Side-chain swaps in a minibinder against FadA

The target is the Fusobacterium adhesion protein FadA: MKAKILLCSMLILGSLSYAAETAPTDSVAQEVMSEVKNIEAEYQALMQKEMERKEEFKQEKATLEKEVQELKERQLGREELYAKLKEDAKIRWHRDEYKKLLKRFDEYYNKLEQKIADKEQQIVELTKLLEVLN

The starting design is a 79-residue minibinder: GGGEEDDEEFSEELVEIMEELVSDLERNPSPGSIPHVEDAYEFLRLQMRDPEMRRNARARQLMRRLRRLLRRVRRMAAQ

The predicted pose of the binder on its target:
Amino acid sequence: MKAKILLCSMLILGSLSYAAETAPTDSVAQEVMSEVKNIEAEYQALMQKEMERKEEFKQEKATLEKEVQELKERQLGREELYAKLKEDAKIRWHRDEYKKLLKRFDEYYNKLEQKIADKEQQIVELTKLLEVLN
Amino acid sequence: GGGEEDDEEFSEELVEIMEELVSDLERNPSPGSIPHVEDAYEFLRLQMRDPEMRRNARARQLMRRLRRLLRRVRRMAAQ
């Protein structure tokens, strides 16, 4: 990141040498100082935007992490209830209602697990982006 | 995953599943159903930790139905 700004600074210094050959020293120095101030202002603006973008990525990641934790908490009590429904389906094997409920539970939790996996992948991608921006 | 609308629809799906279960338990009350009613109640109580579930009026009604059913089947067992 800083290498691009350093390169721009070197180009400005090269222009100073060229301008000094062709114009009055006081007028050239004023123009160069103004251009240097403009480059510094642009650099500070770019650094501010970069900091703002990094903060946006950090906040998005934190939001996704909170959402994943909340979705994982929806699995609390699942195994105990599912085990009871499974035992009921065995005892009442001719009662299709419990087999249908088990299937609906499986479908519900498959969707929940997919939502968790999708969000976890987004967290991985944001983590990679934040590492690159450092 | 989508926005908040997907989360509301997702919570409603679970509520529909639980309504079917609770209705079945209510049709056949007995002392033998106490562990089933207790497990359904505890499961739904854990789901109510989610603010979306707590705001769901049908989920709150299910909690009330399960508490009434549990009291009923426990009273049957005490007779």
């Amino acid at each position: 990141m800083k290498a691009k700004i350093l390169l721009c600074s070197m180009l400005i210094l090269g222009s100073l040498s060229y301008a000094a050959e062709t114009a009055p020293t006081d007028s050239v120095a004023q123009e160069v100082m103004s251009e240097v101030k403009n480059i510094e202002a642009e650099y500070q603006a770019l650094m501010q935007k970069e900091m703002e973008r990094k903060e946006e990525f950090k906040q998005e990641k934190a939001t996704l992490e909170k959402e994943v934790q909340e979705l994982k908490e929806r699995q609390l009590g699942r195994e105990e209830l599912y085990a009871k429904l499974k035992e009921d389906a065995k005892i009442r094997w001719h009662r299709d209602e419990y087999k249908k409920l088990l299937k609906r539970f499986d479908e519900y939790y498959n969707k929940l697990e997919q939502k968790i996996a999708d969000k976890e992948q987004q967290i991985v991608e944001l983590t990679k982006l934040l590492e690159v921006l450092n | 995953g989508g926005g908040e609308e997907d989360d509301e629809e997702f919570s409603e799906e679970l509520v529909e599943i639980m309504e079917e279960l609770v209705s079945d338990l209510e049709r056949n009350p007995s002392p033998g159903s106490i562990p089933h009613v207790e497990d359904a109640y505890e499961f739904l109580r854990l789901q109510m930790r989610d603010p979306e579930m707590r705001r769901n009026a049908r989920a709150r009604q299910l909690m009330r139905r399960l508490r009434r059913l549990l009291r009923r089947v426990r009273r049957m067992a005490a007779q």

The site spans two FadA helices and nearby loop residues. Its hydrophobic strip, including L81, L101, F105 and Y108, is bordered by basic R74, K84, R104, K111 and K115 and acidic D88 and E97. The binder's first helix lays F10, L14, I17 and L21 along the strip, while its second contributes H36, F43, L46 and Q47.

Structures and outcomes alike are computed, and none has been checked by experiment. Each mutant is built from and compared with the current lead, the best design so far, beginning with the starting design. Swaps always name binder residues.

D24F is predicted to bind better and becomes the current lead. On the first helix, the aspartate hydrogen-bonds to target Y98 but sits close to the negative charge of target E97. The phenylalanine rests against target H94, E97 and Y98. The gain could come from the new packing, from relief of charge repulsion, or from both.

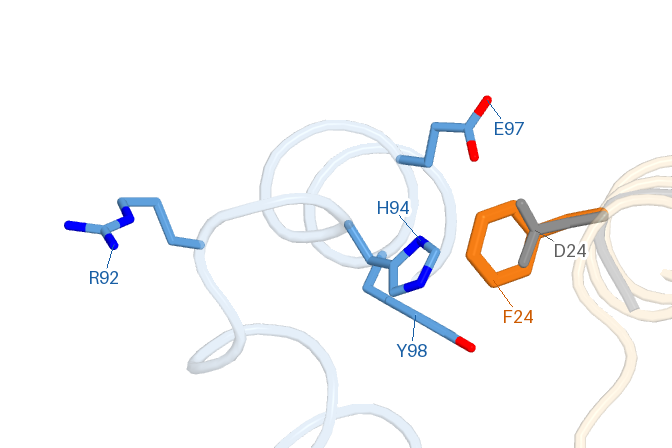
D24F near target R92, H94, E97 and Y98, with the old side chain in gray, the new in orange and target residues in blue. The close-ups each come from a single predicted structure, whose polar contacts are dashed; the text follows the consensus of the predictions, so the two can differ.

D6E+D39V scores above the current lead, and both swaps are carried forward. On the first helix, D6 only grazes target K115, whereas the longer glutamate forms a salt bridge with it. On the second, valine gives up a salt bridge to target K84 and nestles among target E80, L81 and K84. Either change could help, and their contributions cannot be separated here.

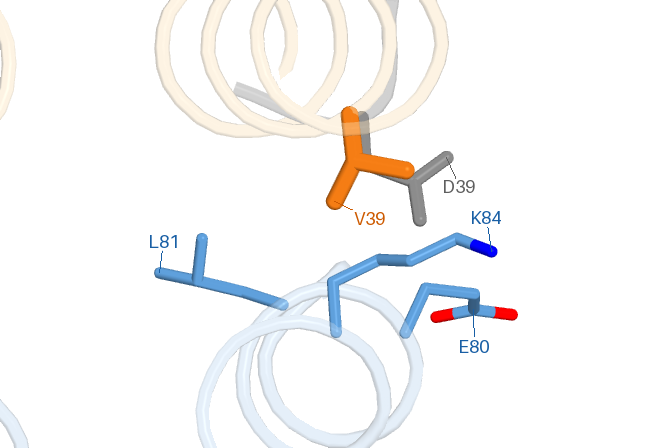
D39V beside target E80, L81 and K84.

I17L+E20Y scores about level with the current lead and is set aside. Leucine touches the same target residues as isoleucine: R104, F105 and Y108. One turn along the helix, tyrosine trades salt bridges with target K100 and R104 for a hydrogen bond to target E97 and packing against target L101. The gains and losses may cancel.

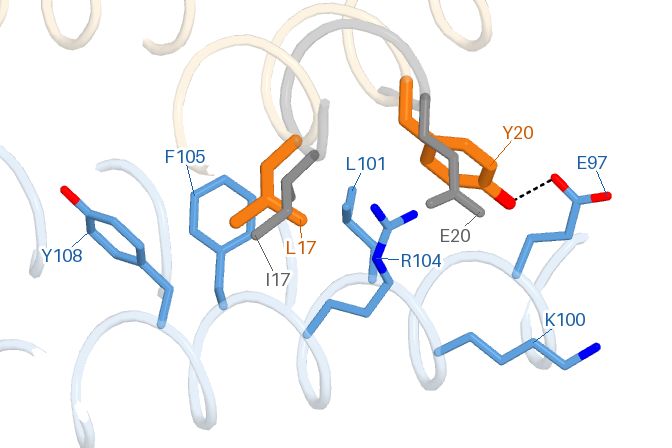
I17L+E20Y with target E97, K100, L101, R104, F105 and Y108.

G32D leaves predicted binding about the same and is not kept. This second-helix glycine has no lasting contact with FadA, and the aspartate only brushes target R92. An opposite charge nearby seems to offer little when no salt bridge forms.

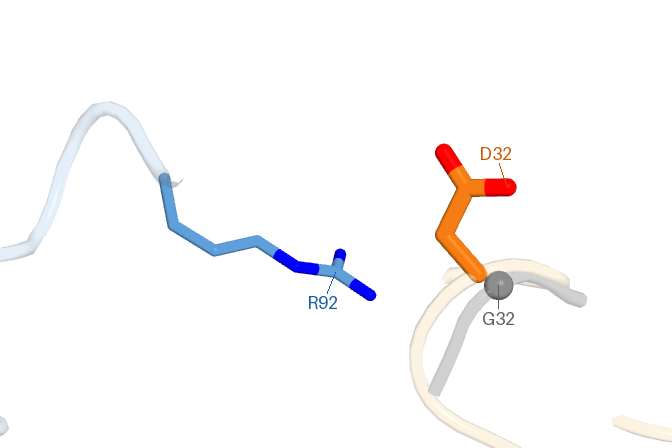
G32D near target R92.

F24N+H36N scores on a par with the current lead, which stays. N24 loses most of the ring's contact with FadA, while N36 keeps the histidine's hydrogen bond to target D88 without its packing. Binder R27 gains a salt bridge to target E97, which may compensate. The result suggests that removing the charge at position 24 matters more than adding a ring.

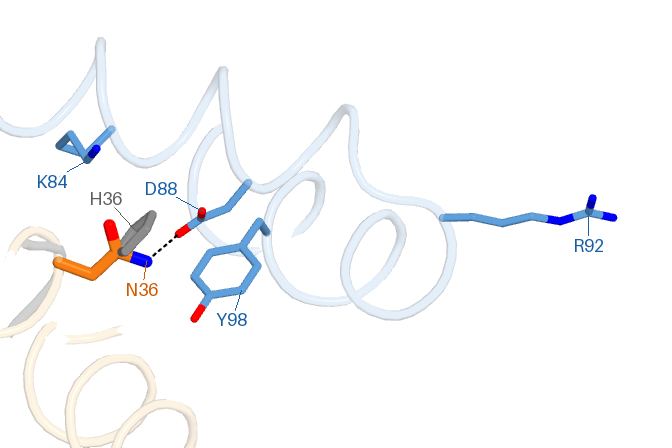
H36N among target K84, D88, R92 and Y98.

E16R+L21P is predicted to bind far worse and is dropped. In the current lead, E16 hardly reaches target R104, and L21 lies against target L101. The mutant cannot be placed reliably on FadA, so it has no contacts to compare. Proline lacks the backbone hydrogen-bond donor that a helix needs and may disrupt the first helix, though an arginine near target R104 could also contribute.

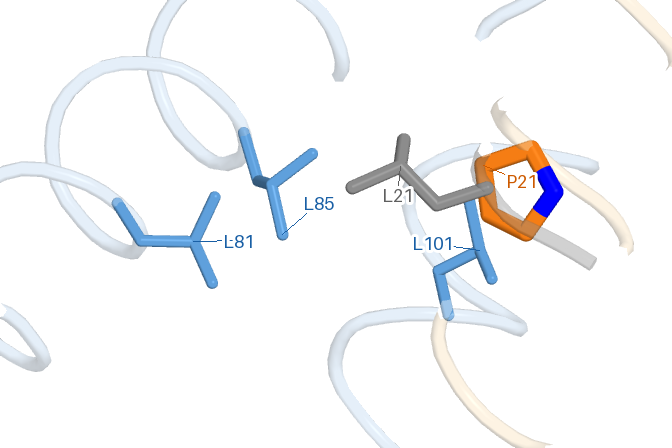
L21P laid onto the earlier design's pose, with target L81, L85 and L101.

With E20Q+F24S, predicted binding is essentially unchanged, and the current lead stands. Glutamine replaces the salt bridges at position 20 with a hydrogen bond to target R104 and packs against target L101 and R104. Serine exchanges the ring's packing for a hydrogen bond to target E97. Binder E16 and R27 pick up salt bridges to target R104 and E97, respectively. Again, a neutral polar residue at 24 is tolerated, at least alongside another swap.

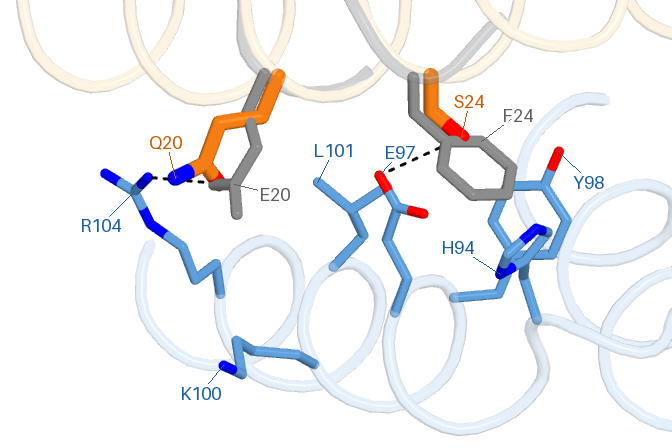
E20Q+F24S with target H94, E97, Y98, K100, L101 and R104.

L46N scores below the current lead and is discarded. Both side chains reach from the second helix to L76 in a target loop, but a polar amide is probably a poorer partner for that leucine. Contacts gained elsewhere, including binder F43 against target Y109, do not make up the difference.

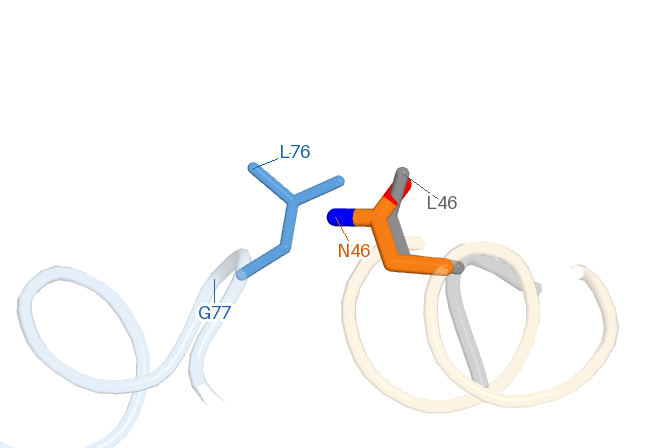
L46N beside target L76 and G77.

V39Y is predicted to bind worse, so valine stays. Tyrosine keeps the packing against target E80, L81 and K84 and adds a hydrogen bond to the backbone of target G77. However, binder H36 loses its contact with target K84, and binder F43 with target R78. The large ring may crowd its neighbors on the second helix.

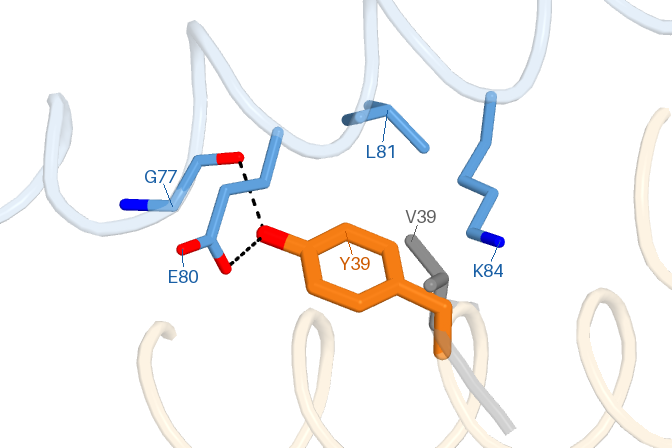
V39Y among target G77, E80, L81 and K84.

D50N scores above the current lead and takes its place. This binder loop residue gives up a salt bridge with target R74 and now scarcely touches it. Meanwhile, binder D7 gains a backbone hydrogen bond with that arginine, and binder E6 adds packing against target K115 and a salt bridge to target K119. One reading is that releasing the arginine lets the first helix settle more favorably.

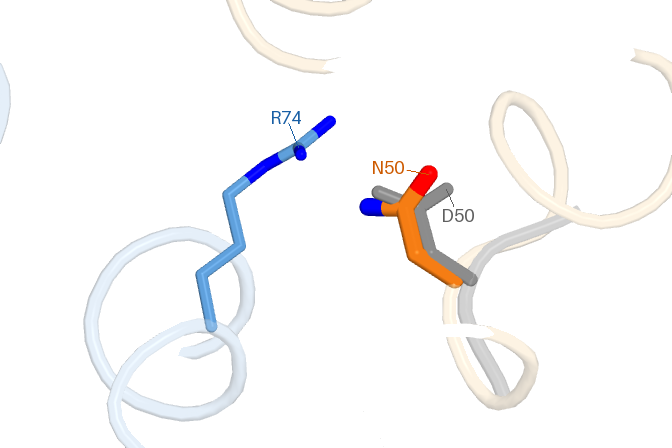
D50N near target R74.

E16Q makes no appreciable difference to predicted binding and is not adopted. Glutamate and glutamine both merely skim target R104 from the first helix, so the charge here appears to contribute little.

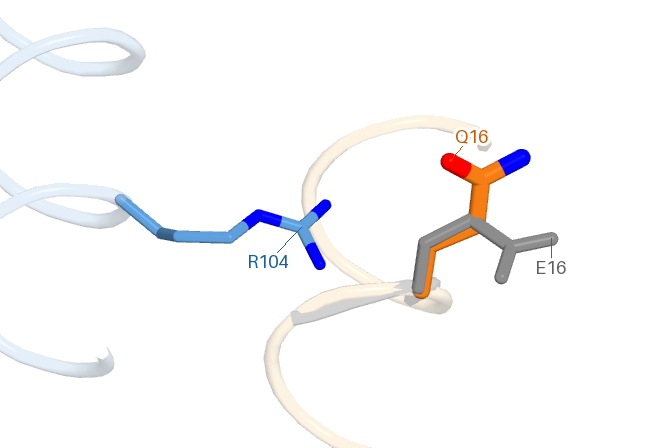
E16Q near target R104.

L14V scores about even with the current lead, which is retained. Leucine reaches target F105 and Y108, while the shorter valine reaches only the tyrosine. Binder M18 also loses touch with target F105. This part of the interface seems to tolerate a smaller hydrophobic side chain.

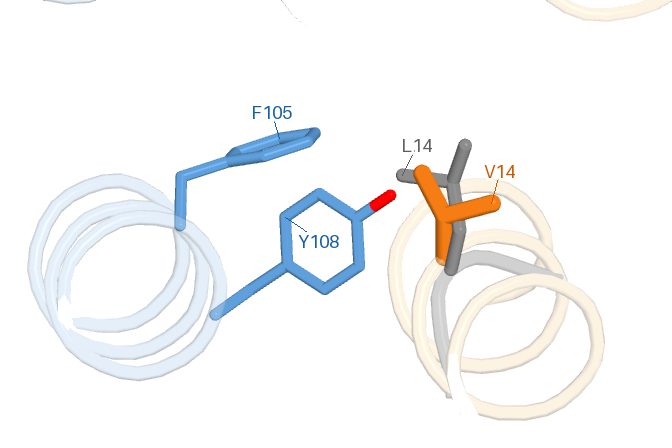
L14V beside target F105 and Y108.

L14K+L21I scores far below the current lead and is rejected. The two leucines cover target L101, F105 and Y108, and the mutant yields no dependable bound arrangement. Since valine is tolerated at 14, forcing a charge into the hydrophobic strip is a plausible cause. Isoleucine at 21 is not tested alone and may share the responsibility.

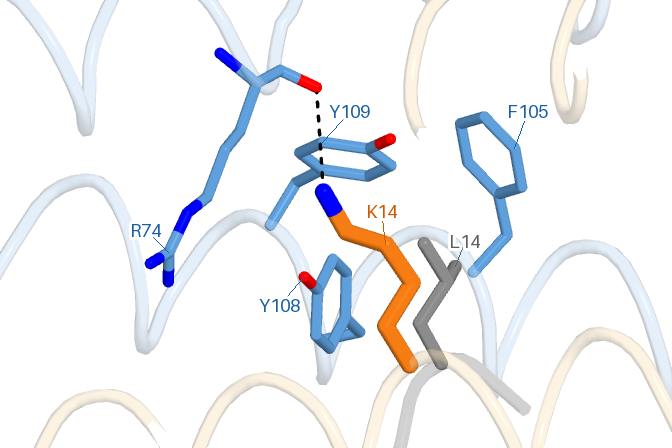
L14K with target R74, F105, Y108 and Y109.

H36Y is predicted to bind about as well as the current lead, and histidine remains. Tyrosine reproduces the packing against target K84 and D88 and the hydrogen bond to the latter. One polar ring apparently stands in for another.

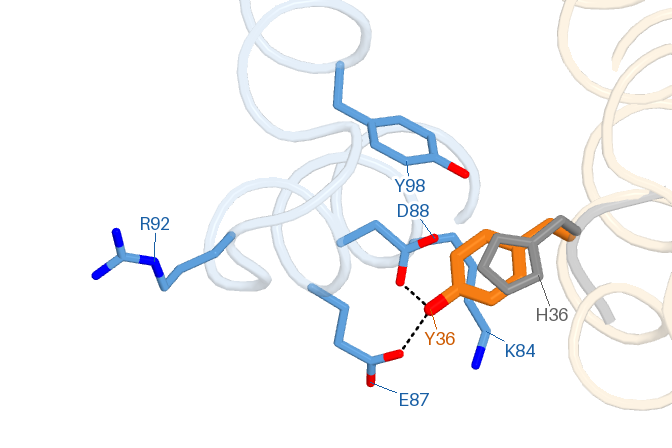
H36Y among target K84, E87, D88, R92 and Y98.

For E16I, the prediction shows no real change, and the swap is left behind. Isoleucine makes the same glancing contact with target R104 as glutamate. Acidic, neutral polar and hydrophobic side chains fare alike here, as expected for a position at the edge of an interface.

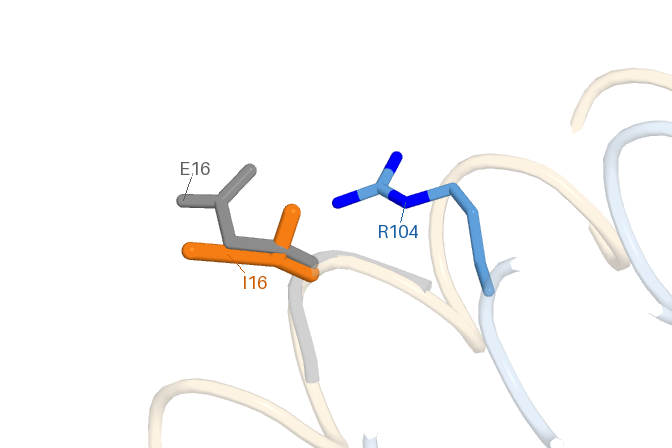
E16I near target R104.

P35Q scores level with the current lead and is not carried forward. Both residues sit early in the second helix, almost out of reach of target K84. Proline is often tolerated near the start of a helix, which may be why replacing it brings no benefit.

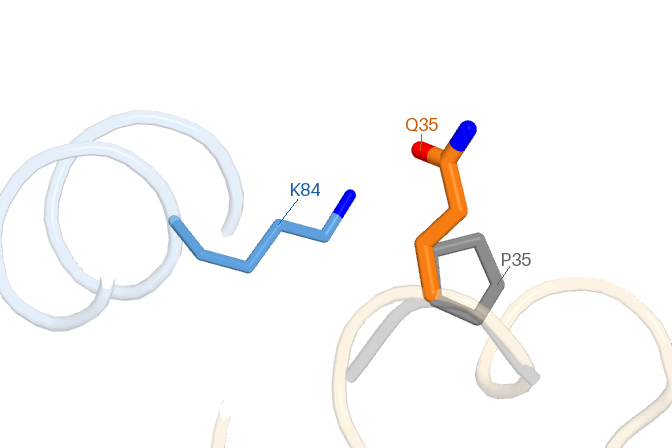
P35Q near target K84.

H36W is predicted to bind much like the current lead, which stays in place. Tryptophan retains the hydrogen bond to target D88, adds one to target Y98, and spreads across target L81, K84, L85 and Y98. Binder F43 loses its contact with target R78, a possible offset, but the contacts do not clearly explain why the wider footprint earns nothing.

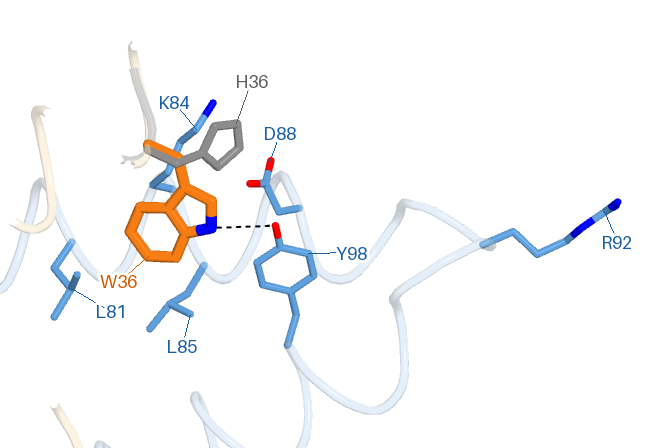
H36W among target L81, K84, L85, D88, R92 and Y98.

S11W scores below the current lead and is dropped. The small first-helix serine hydrogen-bonds to target R74, while tryptophan leans against it instead. Binder E6 loses its salt bridges to target K115 and K119, suggesting that the added bulk shifts this end of the helix.

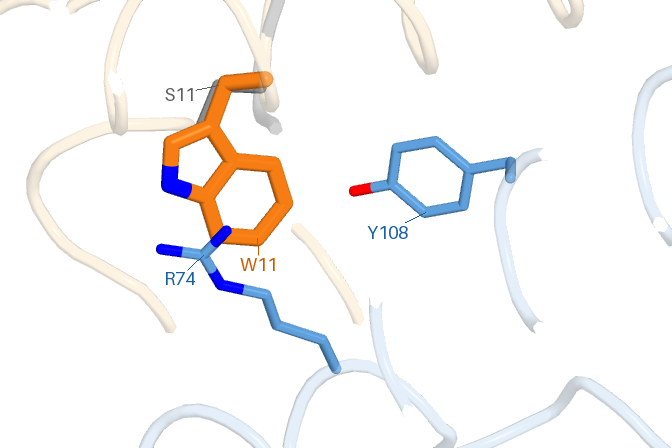
S11W beside target R74 and Y108.

F24D is predicted to bind far worse, so phenylalanine is kept. The packing against target H94, E97 and Y98 disappears, and the restored aspartate finds no stable partner. Farther along the helix, binder D7 and S11 lose hydrogen bonds to target R74, and binder F10 leaves target L71. Because the mutants carrying asparagine or serine at 24 hold their ground, repulsion from target E97 is a likelier cause than loss of the ring alone.

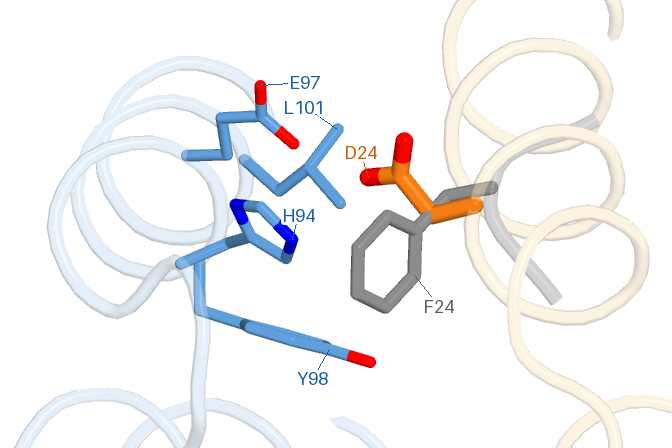
F24D with target H94, E97, Y98 and L101.

The best design of the series carries D6E+D24F+D39V+D50N and is predicted to bind far better than the start, with a confidently modelled interface: GGGEEEDEEFSEELVEIMEELVSFLERNPSPGSIPHVEVAYEFLRLQMRNPEMRRNARARQLMRRLRRLLRRVRRMAAQ

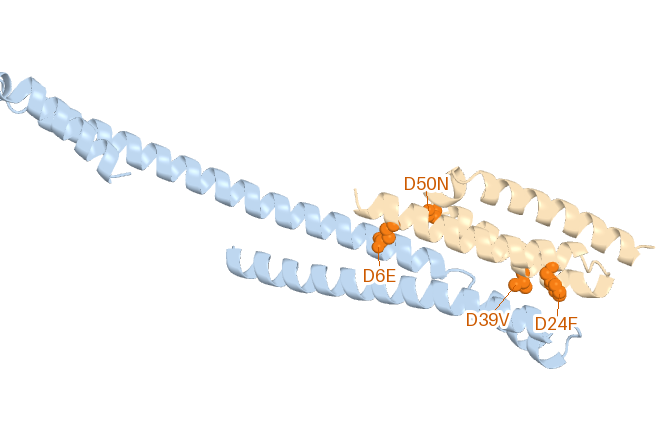
The whole final complex, with FadA in pale blue, the binder in pale orange and the side chains that differ from the start as orange spheres.

Against FadA, the predictions favor a hydrophobic face bordered by polar partners. Binder F10, L14, I17, M18 and L21 cover the target helix from L101 to L112, while binder V39, F43 and L46 cover the target stretch from L76 to K84. Position 14 accepts leucine or valine, position 46 prefers leucine to asparagine, and position 39 prefers compact valine to tyrosine. The roles of F10, M18 and F43 are inferred from contacts alone.

Around that face, the favored design sets acidic E6, D7, E13 and E20 against the target's lysines and arginines, although the benefit of E6 is seen only together with V39. Near target R74, the predictions favor a small hydrogen-bonding residue at binder position 11 and neutral asparagine over aspartate at 50. Binder position 24 does best uncharged, with phenylalanine the best-supported choice. Position 36 accepts several side chains that hydrogen-bond to target D88, and binder positions 16, 32 and 35 are indifferent to the single swaps tried.

The clearest thing to avoid is a negative charge at binder position 24, beside target E97, followed by bulky rings at binder positions 11 and 39 and a polar amide at 46. Proline within the first helix and lysine in its hydrophobic face also look unfavorable, though that evidence comes from paired swaps. Extra contacts at one position do not ensure better predicted binding, so each swap is best judged by what happens across the whole interface.